Engineer: A tyrosine near the start of a helix sits at the center of this site on our target, a DUF3343 domain-containing protein from Veillonella.

The target sequence is: MDTLIMFTSYYFATKAETLFKEKGLVMKLIPTPPQLHHACGLCILLKRVDLGRALGYMRDNGISHSGVYSYGGSAKDCVKLSADELFGESLRG

The starting design, a 92-residue minibinder, is: SPLTYEEQLLHIIAMMGAVYVAEGQPDKAISFLESRLSEIKDERVRRRYEDLISRVKGASDGEKLKVFKDFFNKYFASSFPGQSFESYINNA

The predicted pose of the binder on its target:
């Protein structure tokens, strides 16, 4: 798994986790890496191949995120996906 | 002092449980908490987690959210200054 979804609140994170389980997406809950300075202490980790579907499910269900990151297995390897990259991924889902 | 990885994970699990209760799904909160107990190996952190489960199951449905709030205040509030329990579980 190499992709992190971040959230502004546990409300949205919980809704996303519930929805992803319901849809059969393989994911893992992890604490937000320390170098990522955002509000909720929770990220969802998943495979990049599943990102388009995950973003589509979130959009269709009104679930907000606060950014999506590629994750190289080290805190130093987190790279935020651009708005254009996220839009392209959501069209694939 | 900073939270350990497993303390941070317990914080996450507890807050998600609180969201289920706030949404009127107390049975789902309990099953969620129980399903993730195996993720915590540290004996001190496991004792806190097991105590949380016991107190949530023992409280009436109307009191379950207060159990989560008290747990947050006891173990986590000092690690997240400027954040209230309510700020974490709201849909804003």

Analyst: That is target Tyr10, which lies against the binder's first and fifth helices. All structures and outcomes here are computed predictions, with no binding measurements behind them.

Engineer: What does Ile89Leu do in the binder's fifth helix?

Analyst: The calculation is indifferent to it. Isoleucine and leucine both only graze target Tyr11, so moving the side chain's branch point probably matters little. The starting design remains the running best.

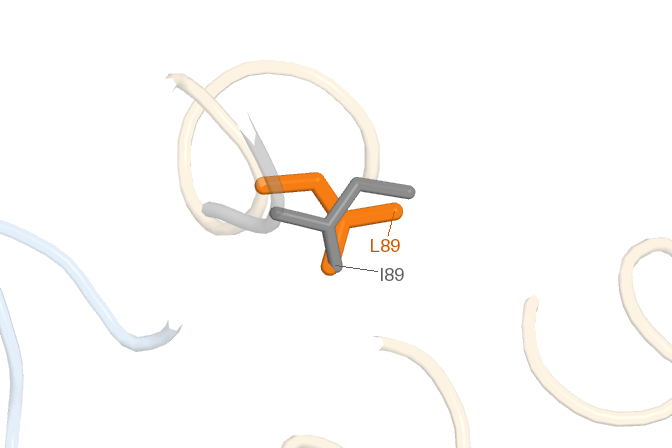
Ile89Leu is shown with the old side chain gray and the new one orange; target residues, blue in close-ups, are too distant to appear. Each close-up shows one of several predicted models, with close polar atoms joined by dashes; the text counts only contacts that most of the models share.

Engineer: How about Asn91Tyr, in the binder's tail?

Analyst: It comes out about even and is not kept. Asparagine rests against target Tyr11, and the larger tyrosine also reaches target Phe12. However, binder His11 loses its hydrogen bond to target Tyr10, so the gain and loss may cancel.

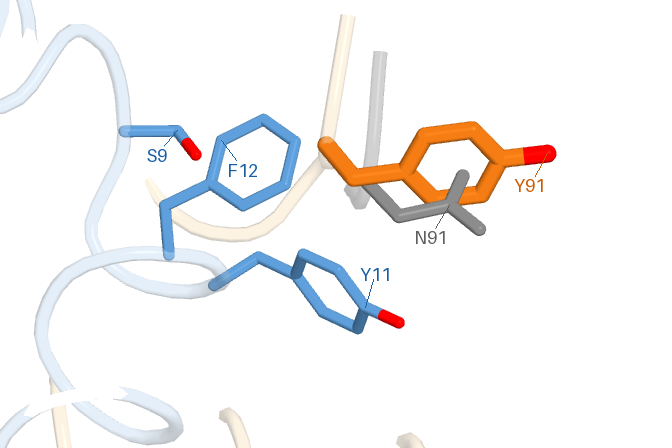
Asn91Tyr is shown with target Ser9, Tyr11 and Phe12.

Engineer: And Ile12Ser, in the first helix?

Analyst: The calculation strongly disfavors it. Isoleucine nestles among target Tyr10, Pro31, Gly41 and Leu42. Serine still touches Tyr10 and Leu42, and hydrogen-bonds to Tyr10 and the Gly41 backbone, but no longer reaches Pro31. Those polar bonds seem a poor trade for buried hydrocarbon, and isoleucine stays.

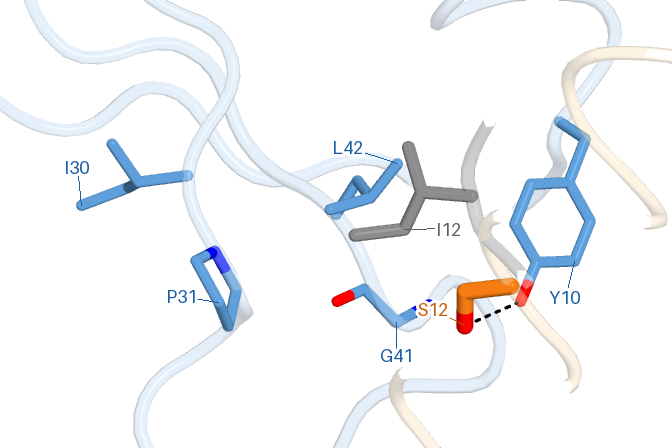
Ile12Ser is shown among target Tyr10, Ile30, Pro31, Gly41 and Leu42.

Engineer: Where does Tyr88Gln, in the fifth helix, come out?

Analyst: It is favored by the calculation and becomes the running best. Both residues lie against target Tyr10 and share a backbone-to-backbone hydrogen bond with it. The slimmer, flexible glutamine may be easier to accommodate, but the unchanged contacts do not explain the gain.

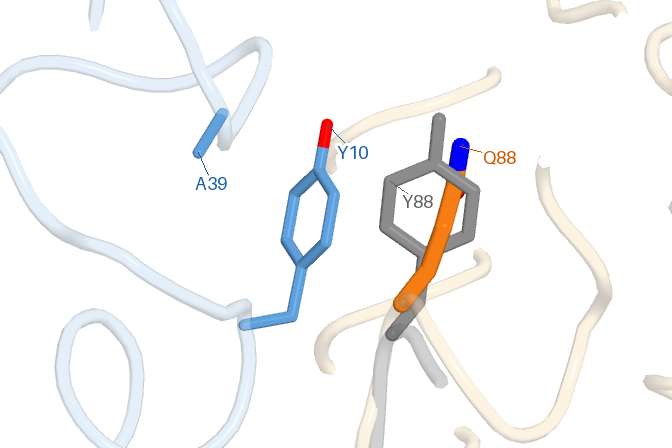
Tyr88Gln appears beside target Tyr10 and Ala39.

Engineer: On that background, what follows from Met16Arg in the first helix?

Analyst: This step is heavily disfavored and is dropped. Methionine spans target Thr14, Glu17, Leu29 and Leu42. Arginine adds a salt bridge to Glu17 and a hydrogen bond to target Thr18, but gives up Leu42. Nearby, binder Val19 leaves target Tyr10 and binder Tyr20 leaves target Thr14. A long, charged side chain probably disturbs this partly hydrophobic patch more than its new bonds can repay.

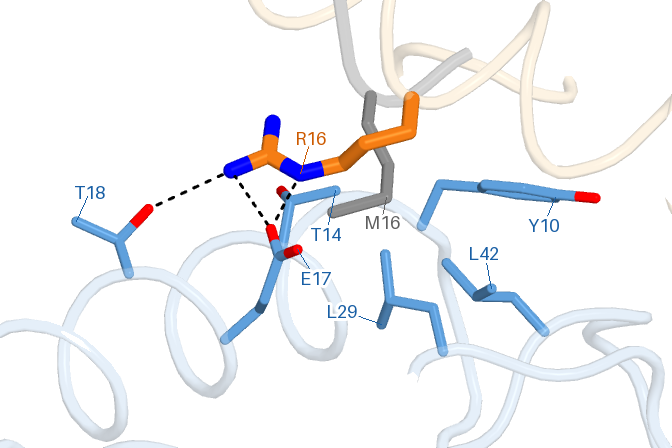
Met16Arg is shown with target Tyr10, Thr14, Glu17, Thr18, Leu29 and Leu42.

Engineer: What happens to Ile12Ser with binder Gln88 in place?

Analyst: It is disfavored here too, though less severely, and is not kept. Serine hydrogen-bonds to target Tyr10 but lacks isoleucine's contacts with target Pro31 and Gly41. Binder Gln88 also loses its hold on Tyr10, and binder Asn90 its backbone hydrogen bond to target Ser9. Again, serine looks too small and polar for the space.

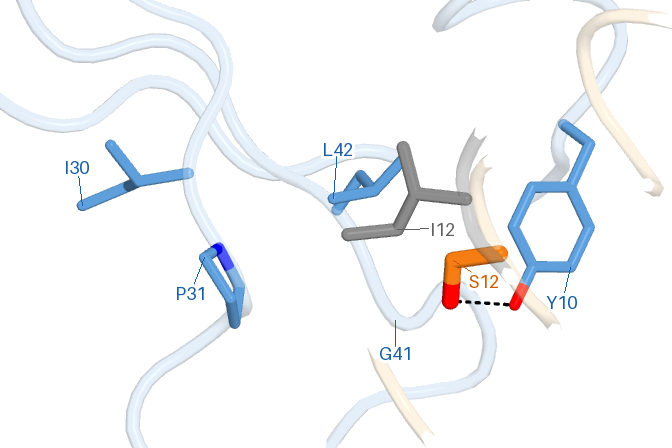
Ile12Ser is drawn with target Tyr10, Ile30, Pro31, Gly41 and Leu42.

Engineer: How does Ala92Pro fare at the binder's C-terminus?

Analyst: The calculation favors it, so it joins Tyr88Gln in the running best. Alanine only brushes target Thr8 and Phe12, whereas proline settles against target Tyr11 and Phe12. Proline's rigid ring often pairs well with aromatic rings. That may outweigh the losses elsewhere: the hydrogen bonds from binder His11 to target Tyr10 and binder Asn90 to target Ser9, and binder Ile12's contact with target Gly41.

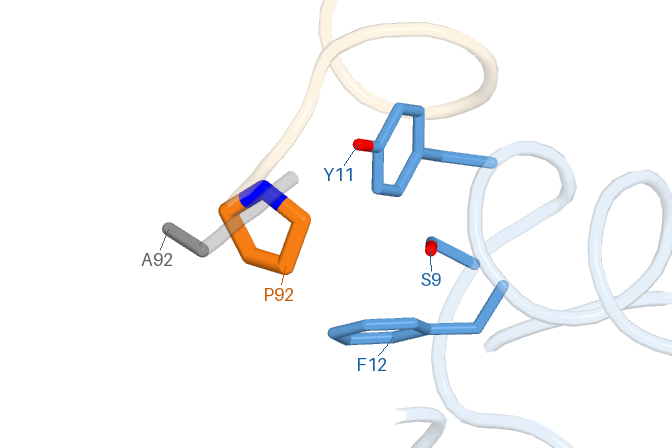
Ala92Pro appears next to target Ser9, Tyr11 and Phe12.

Engineer: Back in the first helix, what about Met16Gln?

Analyst: It is disfavored by a wide margin, so methionine stays. Glutamine hydrogen-bonds to target Thr14 and Glu17 and still meets target Leu42, but loses target Leu29. Binder Arg36 parts from both Glu17 and Leu29, and binder Tyr20 loses its hydrogen bond to target Thr18. Taken with arginine, this suggests that nonpolar contact with both leucines matters more than added polar bonds.

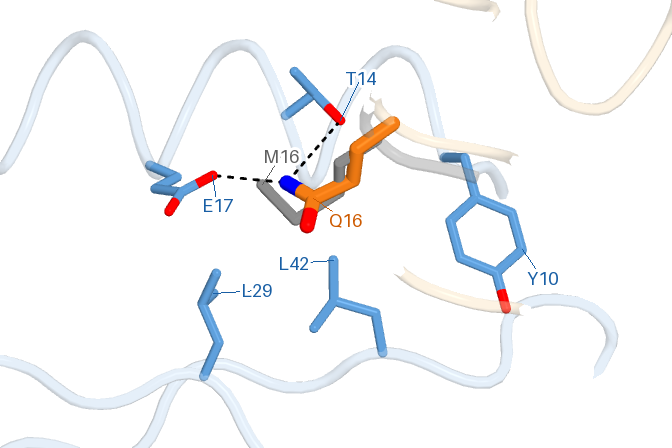
Met16Gln is shown with target Tyr10, Thr14, Glu17, Leu29 and Leu42.

Engineer: What is the effect of Lys28Asn in the second helix?

Analyst: The calculation has no real preference, and the running best stands. Lysine just skims target Thr18, while asparagine makes no lasting contact. The position seems too peripheral for the lost charge to matter.

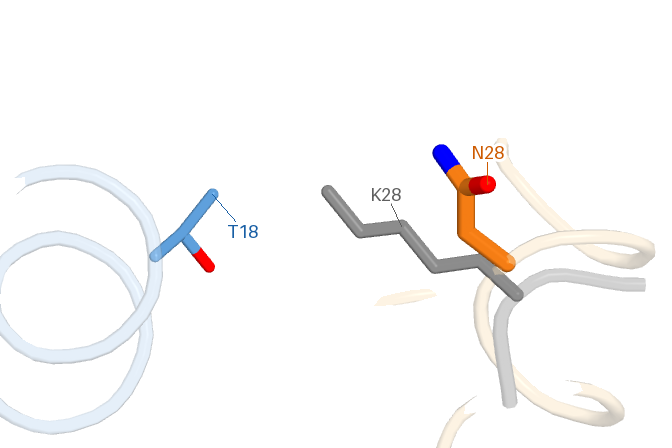
Lys28Asn is drawn with target Thr18.

Engineer: And Tyr5Glu, near the start of the first helix?

Analyst: That substitution is strongly disfavored and set aside. Tyrosine lies against target Pro31, while glutamate finds no stable partner. Binder Gln8 loses Pro31 as well. Hydrogen bonds appear elsewhere, including from binder Gln83 to the backbone of target Ala39, but apparently cannot make up for uncovering the proline.

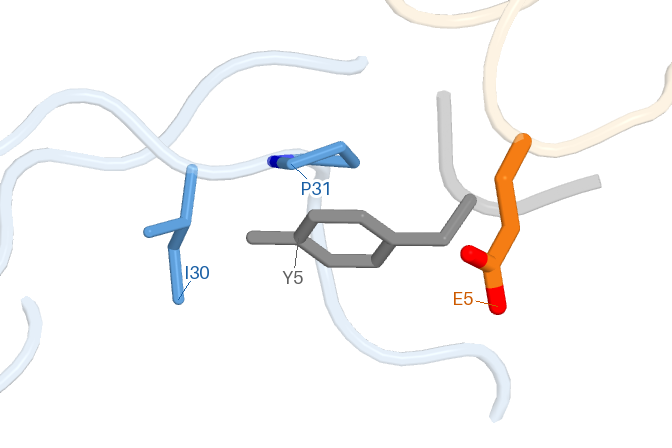
Tyr5Glu is shown with target Ile30 and Pro31.

Engineer: How does Ile13Phe do in the same helix?

Analyst: Favored by the calculation, it is carried into the running best. Isoleucine has no persistent target contact, and phenylalanine only grazes target Leu29. Around it, though, binder Leu9 meets target Pro31, binder His11 regains its hydrogen bond to target Tyr10, and binder Ile12 returns to target Gly41. The benefit may be indirect, with the larger ring adjusting how the helix sits.

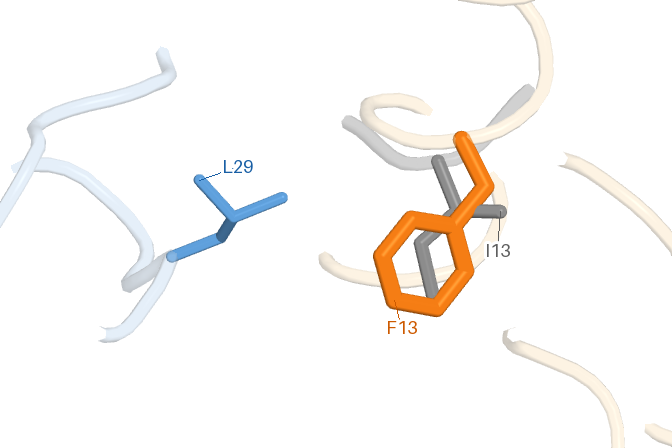
Ile13Phe appears with target Leu29.

Engineer: What about its neighbor, with Ile12Leu?

Analyst: The calculation disfavors it, and isoleucine is retained. Leucine keeps target Tyr10, Pro31 and Leu42 but misses Gly41. Since the side chains match in size and are both hydrophobic, shape probably makes the difference: isoleucine branches closer to the backbone.

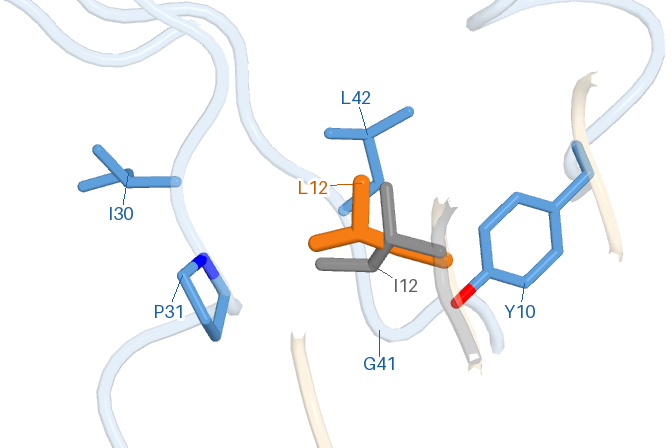
Ile12Leu is shown among target Tyr10, Ile30, Pro31, Gly41 and Leu42.

Engineer: One helical turn earlier, what does Gln8Glu do?

Analyst: It is neither favored nor disfavored, so glutamine stays. Both residues rest against target Pro31. Their shapes are nearly identical, and the contact appears to tolerate the added charge.

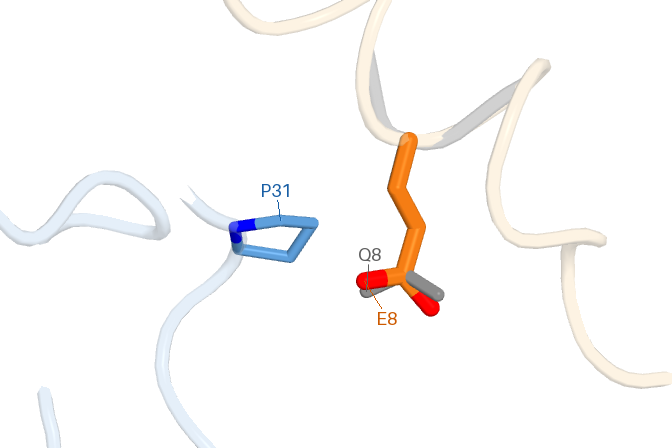
Gln8Glu is drawn beside target Pro31.

Engineer: How does Tyr5Asp compare with the running best?

Analyst: It is disfavored and goes no further. Like glutamate, aspartate loses tyrosine's contact with target Pro31 and forms no steady replacement. Binder Tyr20 gains a hydrogen bond to target Glu17, while binder Arg36 slips off target Leu29. Both acidic variants suggest that a carboxylate cannot stand in for a broad ring against proline.

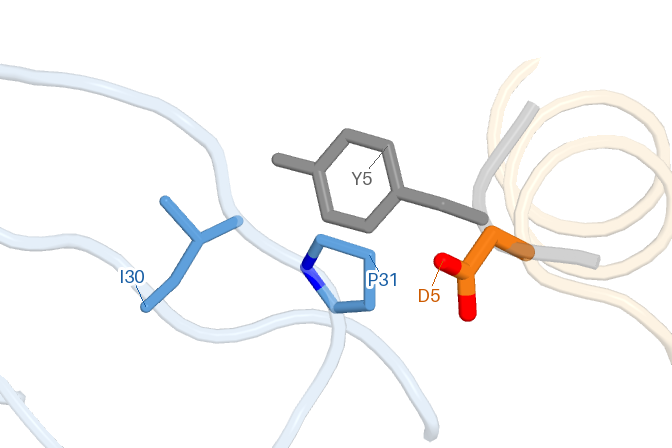
Tyr5Asp appears with target Ile30 and Pro31.

Engineer: And Ser79Ala, in the fourth helix?

Analyst: The prediction is essentially unchanged, and the substitution is not adopted. Neither residue holds a contact with the target, which likely explains why removing the hydroxyl has so little effect.

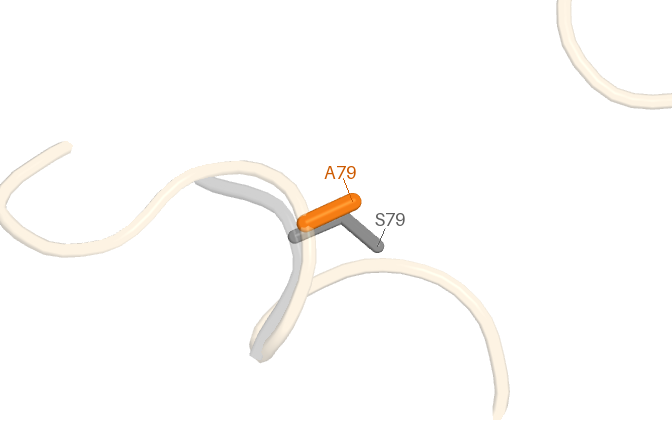
Ser79Ala is shown with no target residue near enough to draw.

Engineer: What comes of Ile12Thr in the first helix?

Analyst: The calculation disfavors it sharply, leaving the running best as it is. Threonine keeps target Tyr10 and Leu42 but loses Pro31 and Gly41. Hydrogen bonds to the target backbone also disappear, from binder Gln83 to Ala39 and from binder Gln88 to Tyr10 and Tyr11. Threonine branches like isoleucine but is smaller and polar, so branching alone seems insufficient.

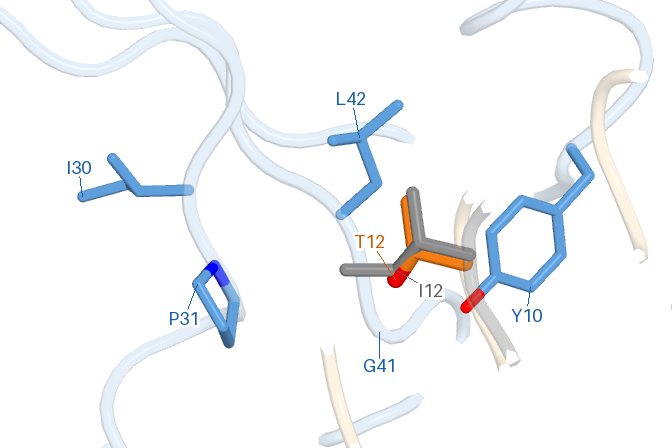
Ile12Thr is drawn among target Tyr10, Ile30, Pro31, Gly41 and Leu42.

Engineer: Which design ranks highest overall?

Analyst: The one carrying Ile13Phe+Tyr88Gln+Ala92Pro. The calculation strongly favors it over the start, and its interface is predicted with confidence.

Its sequence is: SPLTYEEQLLHIFAMMGAVYVAEGQPDKAISFLESRLSEIKDERVRRRYEDLISRVKGASDGEKLKVFKDFFNKYFASSFPGQSFESQINNP

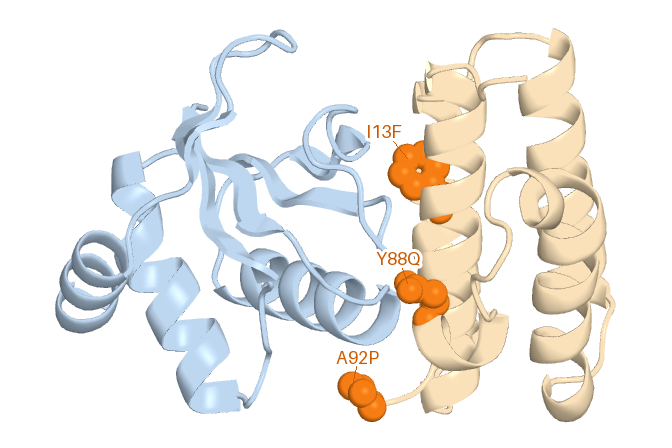
The final complex is shown with the target pale blue, the binder pale orange, and the side chains of Ile13Phe+Tyr88Gln+Ala92Pro as orange spheres.

Engineer: So what does this target want from a binder?

Analyst: The predictions favor a closely fitted, largely hydrophobic face on the first helix. That means an aromatic ring at binder position 5 against target Pro31, isoleucine at 12 among target Tyr10, Pro31, Gly41 and Leu42, and a flexible, nonpolar methionine at 16 reaching target Leu29 and Leu42. Phenylalanine at 13 appears to support that face.

At the binder's other end, they favor glutamine at 88, which in the final model hydrogen-bonds to the backbone around target Tyr10, and proline at 92 against target Tyr11 and Phe12. Modelled salt bridges join binder Glu23 to target Lys15 and binder Arg36 to target Glu17, though no step tests them directly.

The substitutions at binder positions 8, 28, 79, 89 and 91 make little difference. For predicted binding, avoid acidic residues at 5, small polar residues or even leucine at 12, and arginine or glutamine at 16, even where they add hydrogen bonds or a salt bridge.